# Antibody substitutions against anthranilate phosphoribosyltransferase

The surface this antibody Fv covers is a patch of helices and connecting loops on anthranilate phosphoribosyltransferase from Pahsextavirus. It mixes hydrophobic side chains with charged and polar ones, and includes a short stretch rich in serine.

Target sequence: MYTNEMLEQVLTAMLDSGSIHEDTCHALLATNTKMIPRIGKFVEQGTLSIKTANSIMAGLRQLRANR

Starting Fv: VH: EVQLQQSGAEVVRSGASVKLSCTASGFNSTDYEIHWVKQRPEKGLEWIGWIKNKGKTKYVPKFQGKATMTADTSSNTAYLQLSSLTSEDTAVYYCNAIAWVGGEFMDYWGQGTLVTVSA VL: DIVMTQSQKFMSTSVGDRVSITCKASQNVGNFLAWYQQKPGQSPKLMIYSASNRYTGVPDRFTGSGSGTDFTLTISNMQSEDLADYFCQQDKIGNETFGAGTKLELK

Here is the predicted structure of the unmutated complex.
């Protein structure tokens, strides 16, 4: 299960490195849908690149594996 | 089975243009990007840019004016045109398809096309 | 213009060794770092993406580590099929650049 808390942690690290735009982070966090379909919708809409979506997902998986 | 089939080797004259193709098959999704990569033995791998299946492109600045990427979504074929060829354009050119489907990253490469520029 | 530096062009190794290949980015690339393997006459193959994630089908003896500017690809228990060129690649905000590569050779 992926939570908005986990997503925020991943996105904060990506913002710090300049890997994602702040508006995209706010939109992702404001959306109340399941995580994988949510990210997929942003890719379809062109608001996330494939590489960025993959980086977000990799970060989420790593946080889940650390619990 | 996902496959990227690239067009055959080209020997072309300096100053001419060449158009390379990359045909994708076996994808269950139409939302993928085609990246083009140039390889010379002494210069390694150089990213040219990407094209989405809806035609949006991005180029590395050094290849703007040299390279033109286009796509035909009805045939799942991407094209790389190289203009005003010089000996510096002699290289292998790869297409690289990436996609993100259901949380999974997918990365596939064509076999490469050798372009040889003769005087 | 993010320059990716692989300081070792060649590395001599033997089957069973632990090998570490390094890559340094000229700017912070976060975890937007991939490792590719290429054998003579073949196209590159993705091994590691997002700095530390193994791509599908990659043996677990391949481990990626690092973040920001300093990255390492480690091959534990090196096998003969692992002899290849290894390239790092950054994709911060879609401006991809590659390292010059590190060739693993038998001692």
């Amino acid at each position: 299960m992926y939570t908005n808390e986990m997503l925020e942690q991943v996105l904060t690290a990506m913002l710090d490195s300049g890997s994602i735009h702040e508006d995209t982070c706010h939109a992702l966090l404001a959306t109340n849908t399941k995580m994988i379909p949510r990210i997929g919708k942003f890719v379809e809409q062109g608001t996330l690149s494939i590489k960025t979506a993959n980086s977000i997902m990799a970060g989420l998986r790593q946080l889940r594996a650390n619990r | 089975e996902v496959q990227l089939q690239q067009s055959g080797a080209e020997v072309v004259r300096s100053g001419a243009s060449v158009k390379l193709s990359c045909t994708a098959s076996g994808f269950n999704s139409t939302d993928y990007e085609i990246h083009w990569v140039k390889q010379r033995p002494e210069k390694g791998l150089e990213w040219i840019g990407w094209i989405k299946n809806k035609g949006k492109t991005k180029y590395v600045p050094k290849f703007q004016g040299k390279a033109t990427m286009t796509a035909d979504t009805s045939s799942n074929t991407a094209y790389l045109q190289l203009s005003s060829l010089t000996s510096e354009d002699t290289a292998v050119y790869y297409c690289n398809a990436i996609a993100w489907v259901g949380g999974e990253f997918m990365d596939y490469w064509g076999q490469g096309t050798l372009v040889t520029v003769s005087a | 213009d993010i320059v990716m530096t692989q300081s070792q062009k060649f590395m001599s190794t033997s089957v069973g060794d632990r090998v570490s290949i390094t890559c340094k980015a000229s700017q912070n690339v976060g975890n937007f770092l991939a490792w590719y393997q290429q054998k003579p006459g073949q196209s590159p193959k993705l091994m590691i993406y997002s700095a530390s994630n193994r791509y599908t089908g990659v043996p677990d003896r391949f481990t990626g580590s690092g973040s920001g500017t300093d990255f390492t690809l480690t091959i534990s228990n090196m096998q003969s099929e692992d002899l290849a060129d290894y390239f790092c690649q950054q994709d911060k905000i879609g401006n991809e650049t590659f390292g010059a590569g590190t060739k693993l050779e038998l001692k």

All structures and binding outcomes here come from computer prediction, not laboratory measurement. Binder residues carry H: or L: for the heavy or light chain, and target residues have no prefix. Numbering runs sequentially along each chain.

At the start, CDR-H3 covers I50, K51 and N54 and reaches R61. The light chain forms salt bridges with K51 and meets the stretch around S17. Each design is made from, and compared with, the best so far, called the incumbent.

## H:Y32I, H:K52A, H:F105I and L:Y49Q

H:Y32 in CDR-H1 grazes I50, and H:K52 in CDR-H2 just reaches G46. H:F105 in CDR-H3 rests against I50 and N54, while the framework residue L:Y49 also lies against N54. Predicted binding after these substitutions remains comparable, and the starting design stays the incumbent.

H:I32 and H:I105 keep their predecessors' contacts, H:A52 loses G46, and L:Q49 hydrogen-bonds to N54. Among other shifts, H:E33 gains a hydrogen bond to the I50 backbone and L:N31 loses its bond to S55. Gains and losses may cancel.

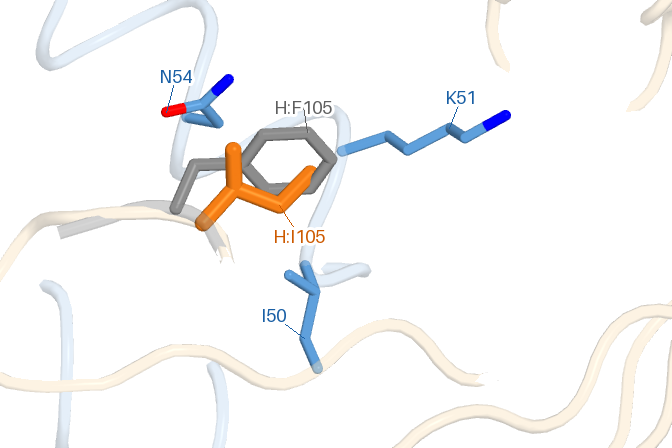
H:F105I is shown with the old side chain gray, the new one orange, and target residues I50, K51 and N54 blue. Each close-up shows one of several predicted models, with close polar atoms joined by dashes; the description keeps to bonds found in a majority of the models.

## L:N53M

L:N53 in CDR-L2 makes only glancing contact with A58. With methionine tried here, binding to the target rises, per the model, and this design becomes the incumbent.

L:M53 settles against A58, and H:W100 trades packing against N54 for a hydrogen bond to it. A longer, nonpolar side chain probably suits the alanine's methyl group better than an amide does.

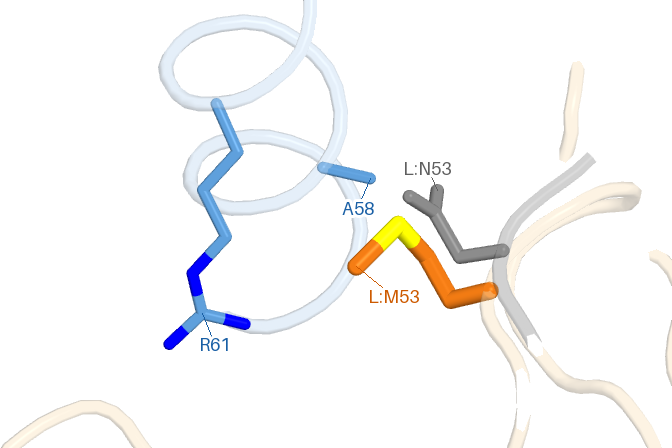
L:N53M is shown beside target residues A58 and R61.

## H:D31E, H:G103L, H:F105H and L:G30Y

H:D31 in CDR-H1 sits near E44, another negative charge. In CDR-H3, H:G103 makes a backbone hydrogen bond to R61, and H:F105 covers I50 and N54. L:G30 in CDR-L1 skims S17. With these substitutions, predicted binding weakens sharply, and none is kept.

The model cannot place this Fv with confidence, so there are no new contacts to interpret. Replacing glycines may strain the loops, and histidine may suit I50 poorly, but no single substitution can be blamed.

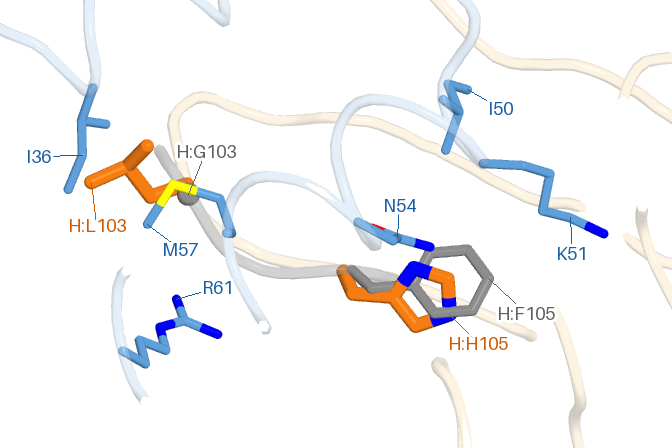
H:G103L and H:F105H are laid onto the earlier design's pose, with target residues including I50, N54, M57 and R61.

## L:D91S

L:D91 in CDR-L3 lies against K51 and forms a salt bridge with it. Following its substitution by serine, the complex is predicted to be much more stable, and this design takes over as incumbent.

L:S91 keeps the packing without the salt bridge, and neighbouring L:K92 picks up contact with G18. Because L:E96 already pairs with K51, another carboxylate may cost more to strip of water than it returns in attraction. A salt bridge is not automatically an asset.

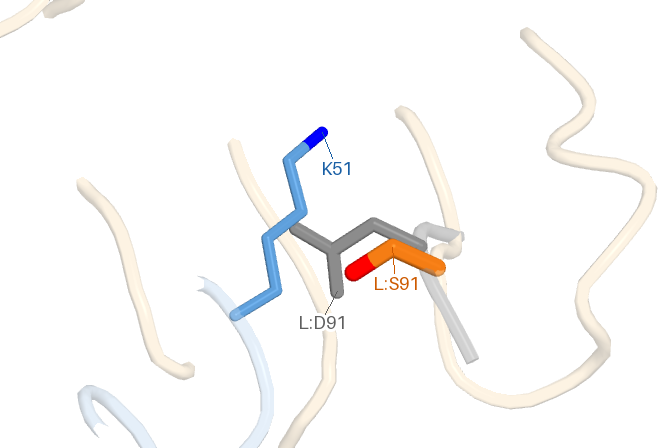
L:D91S is shown beside target residue K51.

## H:D31L, H:I98L, H:F105M and L:F32L

H:D31 still faces the like charge of E44. In CDR-H3, H:I98 contacts I50 and K51, and H:F105 contacts I50 and N54. L:F32 in CDR-L1 spreads over M14, S19, T52 and S55. Modelled binding after these substitutions improves, and all are carried forward.

H:L31 now rests against E44, H:L98 and H:M105 keep the same partners, and L:L32 retains only S19 and S55. Hydrogen bonds appear from H:E33 to the I50 backbone and from L:Q89 to K51. H:W100 returns to packing against N54 and leaves G40, while L:N31 loses packing against S55. Relief of the repulsion at E44 is a plausible contributor, but the gain belongs to the group.

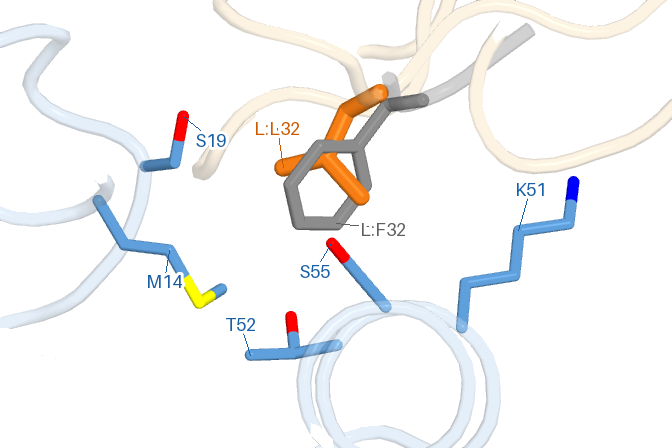
L:F32L is shown with target residues M14, S19, K51, T52 and S55.

## H:K54G

H:K54 in CDR-H2 only brushes E44. When glycine is tried, binding holds steady, per the model, and the incumbent stays.

H:G54 has no persistent target contact. Opposite charges that scarcely meet probably contribute little, since water screens their attraction.

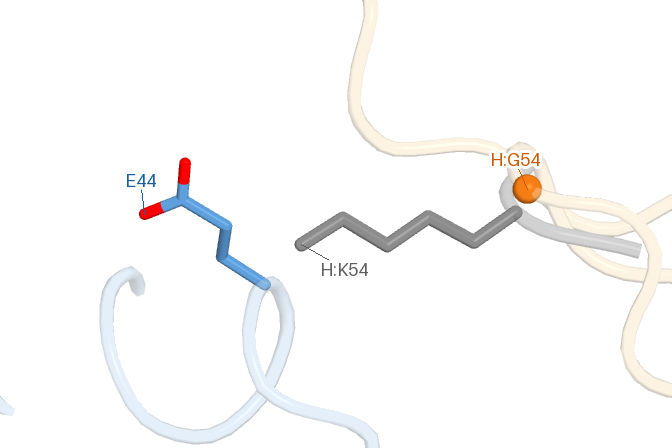
H:K54G is shown near target residue E44.

## L:G30D

L:G30 in CDR-L1 lightly touches S17 and S19. With aspartate here, computed binding weakens greatly, so glycine is retained.

L:D30 hydrogen-bonds to S17 and S19, while L:N28 loses its packing against S17. These contacts alone do not explain so large a drop. The loop may need glycine's small size or backbone freedom, which would also fit the poor result of the group containing L:G30Y.

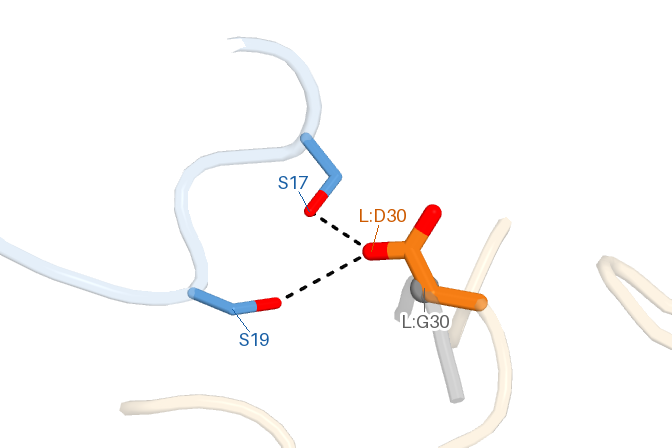
L:G30D is shown with target residues S17 and S19.

## H:G102S

H:G102 in CDR-H3 is marginally in contact with I36. Following substitution by serine, the modelled complex is about equally stable, and the incumbent is unchanged.

H:S102 touches I36 just as lightly, and its hydroxyl apparently finds no partner on the target.

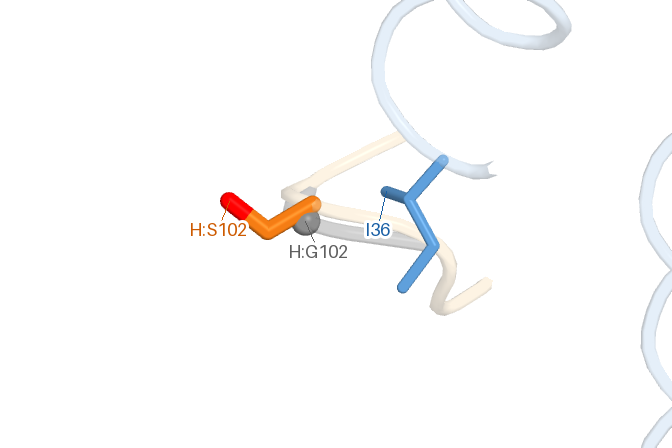
H:G102S is shown near target residue I36.

## L:S91R

L:S91 in CDR-L3 sits against K51. Predicted binding after substitution by arginine deteriorates severely, and serine stays.

No reliable binding arrangement emerges. Arginine probably crowds the site and repels the lysine. Taken together, aspartate, serine and arginine suggest that this position prefers a small, neutral side chain.

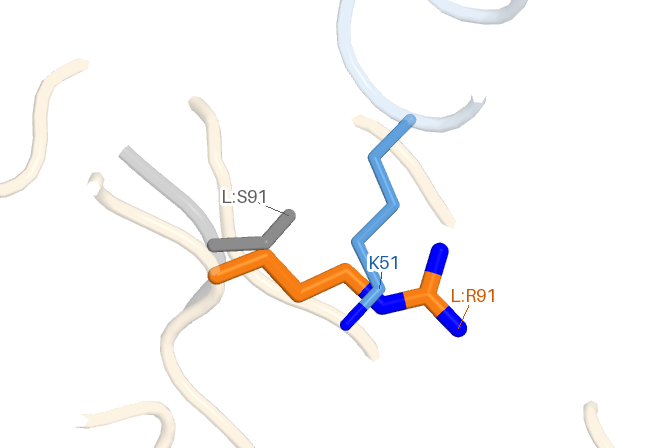
L:S91R is shown with target residue K51.

## H:N28S

H:N28 in CDR-H1 has no consistent contact with the target. With serine tried in its place, binding stays level in the model, and the substitution is not kept.

H:S28 does not engage the target either, so this position appears to lie outside the interface.

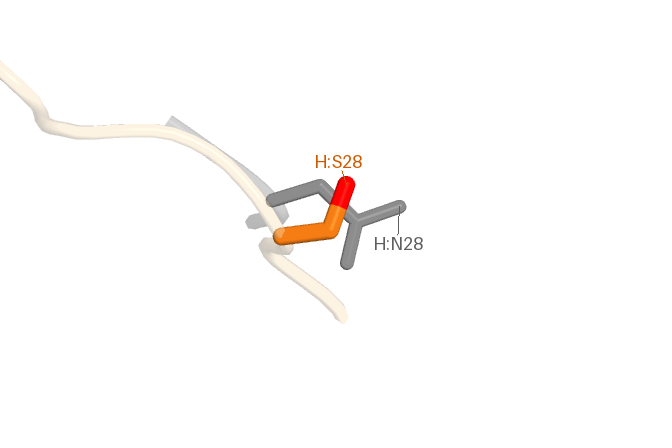
H:N28S is shown with no target residue close enough to draw.

## H:L98V

H:L98 in CDR-H3 nestles against I50 and K51. With valine here, predicted binding holds steady, and the incumbent keeps leucine.

The shorter H:V98 reaches I50 but no longer K51. This suggests that nonpolar contact with I50 is the more important job at this position.

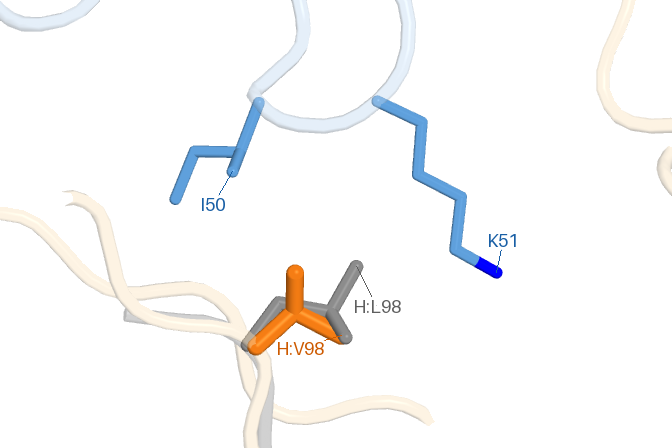
H:L98V is shown beside target residues I50 and K51.

## L:I93G

L:I93 in CDR-L3 lies across S19, I20 and H21. Following substitution by glycine, the complex is expected to be about as stable as before, and the incumbent stands.

L:G93 gives up those contacts, and L:L32 loses S55. The contacts do not explain why this costs so little, though the patch may simply be peripheral.

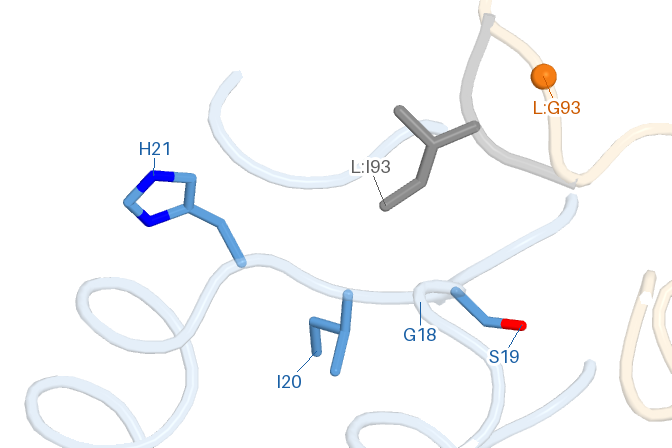
L:I93G is shown with target residues G18, S19, I20 and H21.

## H:G102F

H:G102, which grazes I36, now receives a large aromatic side chain. Computed binding after this substitution remains comparable, so glycine stays.

H:F102 still only skirts I36. The ring presumably has room but nothing to settle against.

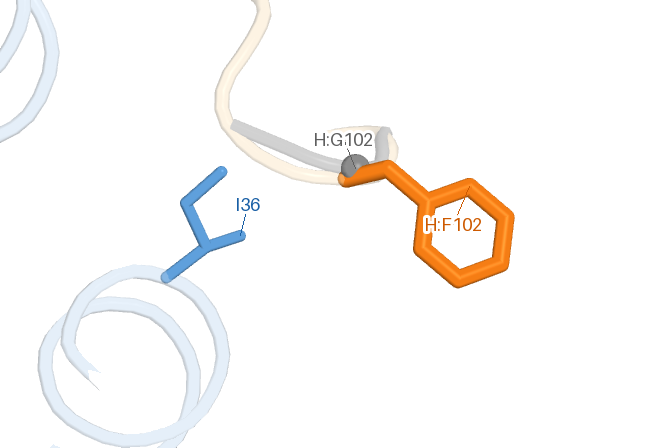
H:G102F is shown near target residue I36.

## H:G102M

The same glycine at the edge of I36 is replaced by flexible methionine. Binding to the target holds steady, per the model, and the incumbent is retained.

H:M102 makes no firmer contact. Similar results for serine, phenylalanine and methionine suggest that this side chain points mostly into solvent.

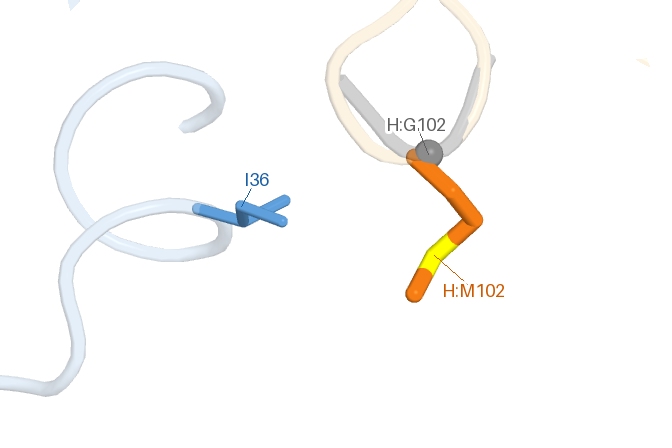
H:G102M is shown near target residue I36.

## H:L98Q

H:L98, in contact with I50 and K51, becomes glutamine, similar in size but polar. With this substitution, predicted binding weakens markedly, and leucine stays.

H:Q98 touches I50 but not K51, and L:E96 loses its packing against K51. In exchange, L:Y36 hydrogen-bonds to K51 and H:W100 reaches I36 and G40. Valine also gives up K51 without apparent cost, so the likelier cause is a polar amide buried where isoleucine, leucine and valine all fit.

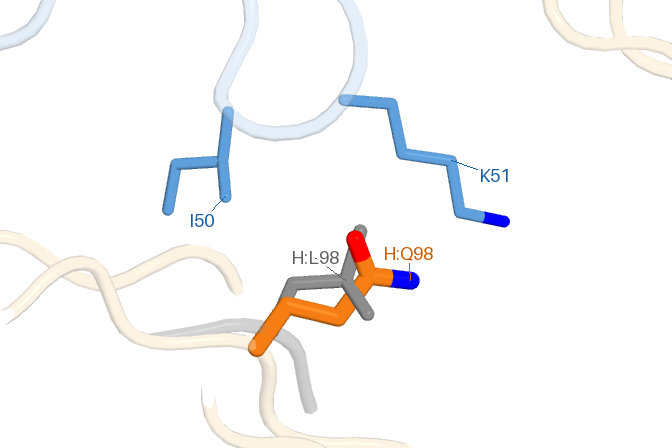
H:L98Q is shown beside target residues I50 and K51.

## The resulting design

The best design overall carries H:D31L, H:I98L, H:F105M, L:F32L, L:N53M and L:D91S. It is predicted to bind far better than the starting Fv, and its interface is modelled with confidence.

Final Fv: VH: EVQLQQSGAEVVRSGASVKLSCTASGFNSTLYEIHWVKQRPEKGLEWIGWIKNKGKTKYVPKFQGKATMTADTSSNTAYLQLSSLTSEDTAVYYCNALAWVGGEMMDYWGQGTLVTVSA VL: DIVMTQSQKFMSTSVGDRVSITCKASQNVGNLLAWYQQKPGQSPKLMIYSASMRYTGVPDRFTGSGSGTDFTLTISNMQSEDLADYFCQQSKIGNETFGAGTKLELK

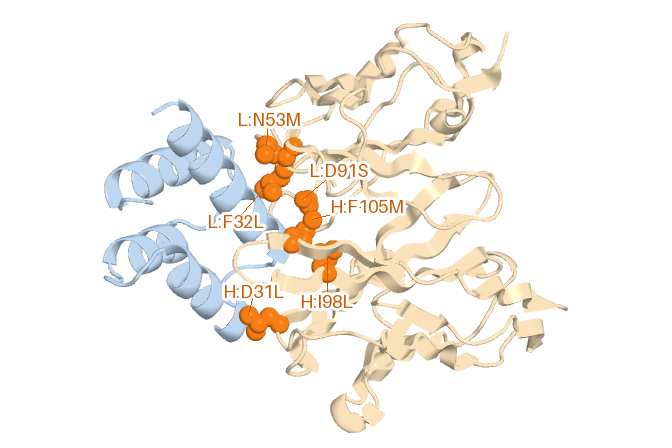
The whole final complex shows the target in pale blue and the binder in pale orange, with side chains that differ from the start as orange spheres.

## What this target wants from a binder

The predictions favor a nonpolar CDR-H3 surface over I50, with an aliphatic residue at H:98 and a hydrophobic one, here methionine, at H:105. H:W100 spans I39, I50, A53, N54 and M57, while the H:G103 backbone and H:E104 engage R61, although none of these residues is tested alone.

Around K51, they favor a salt bridge from L:E96, a hydrogen bond from L:Q89, and a small, neutral residue at L:91, where serine gives the largest predicted gain of any single substitution. Methionine is preferred to asparagine at L:53, where it first meets A58 and, in the final model, Q62. Leucines at H:31, opposite E44, and L:32, over S19 and S55, have support only as part of a group.

The predictions argue against a polar amide at H:98, either charge at L:91, and replacing the glycine at L:30, even when the replacement adds hydrogen bonds. They are largely indifferent to the substitutions tried at H:28, H:54, H:102 and L:93.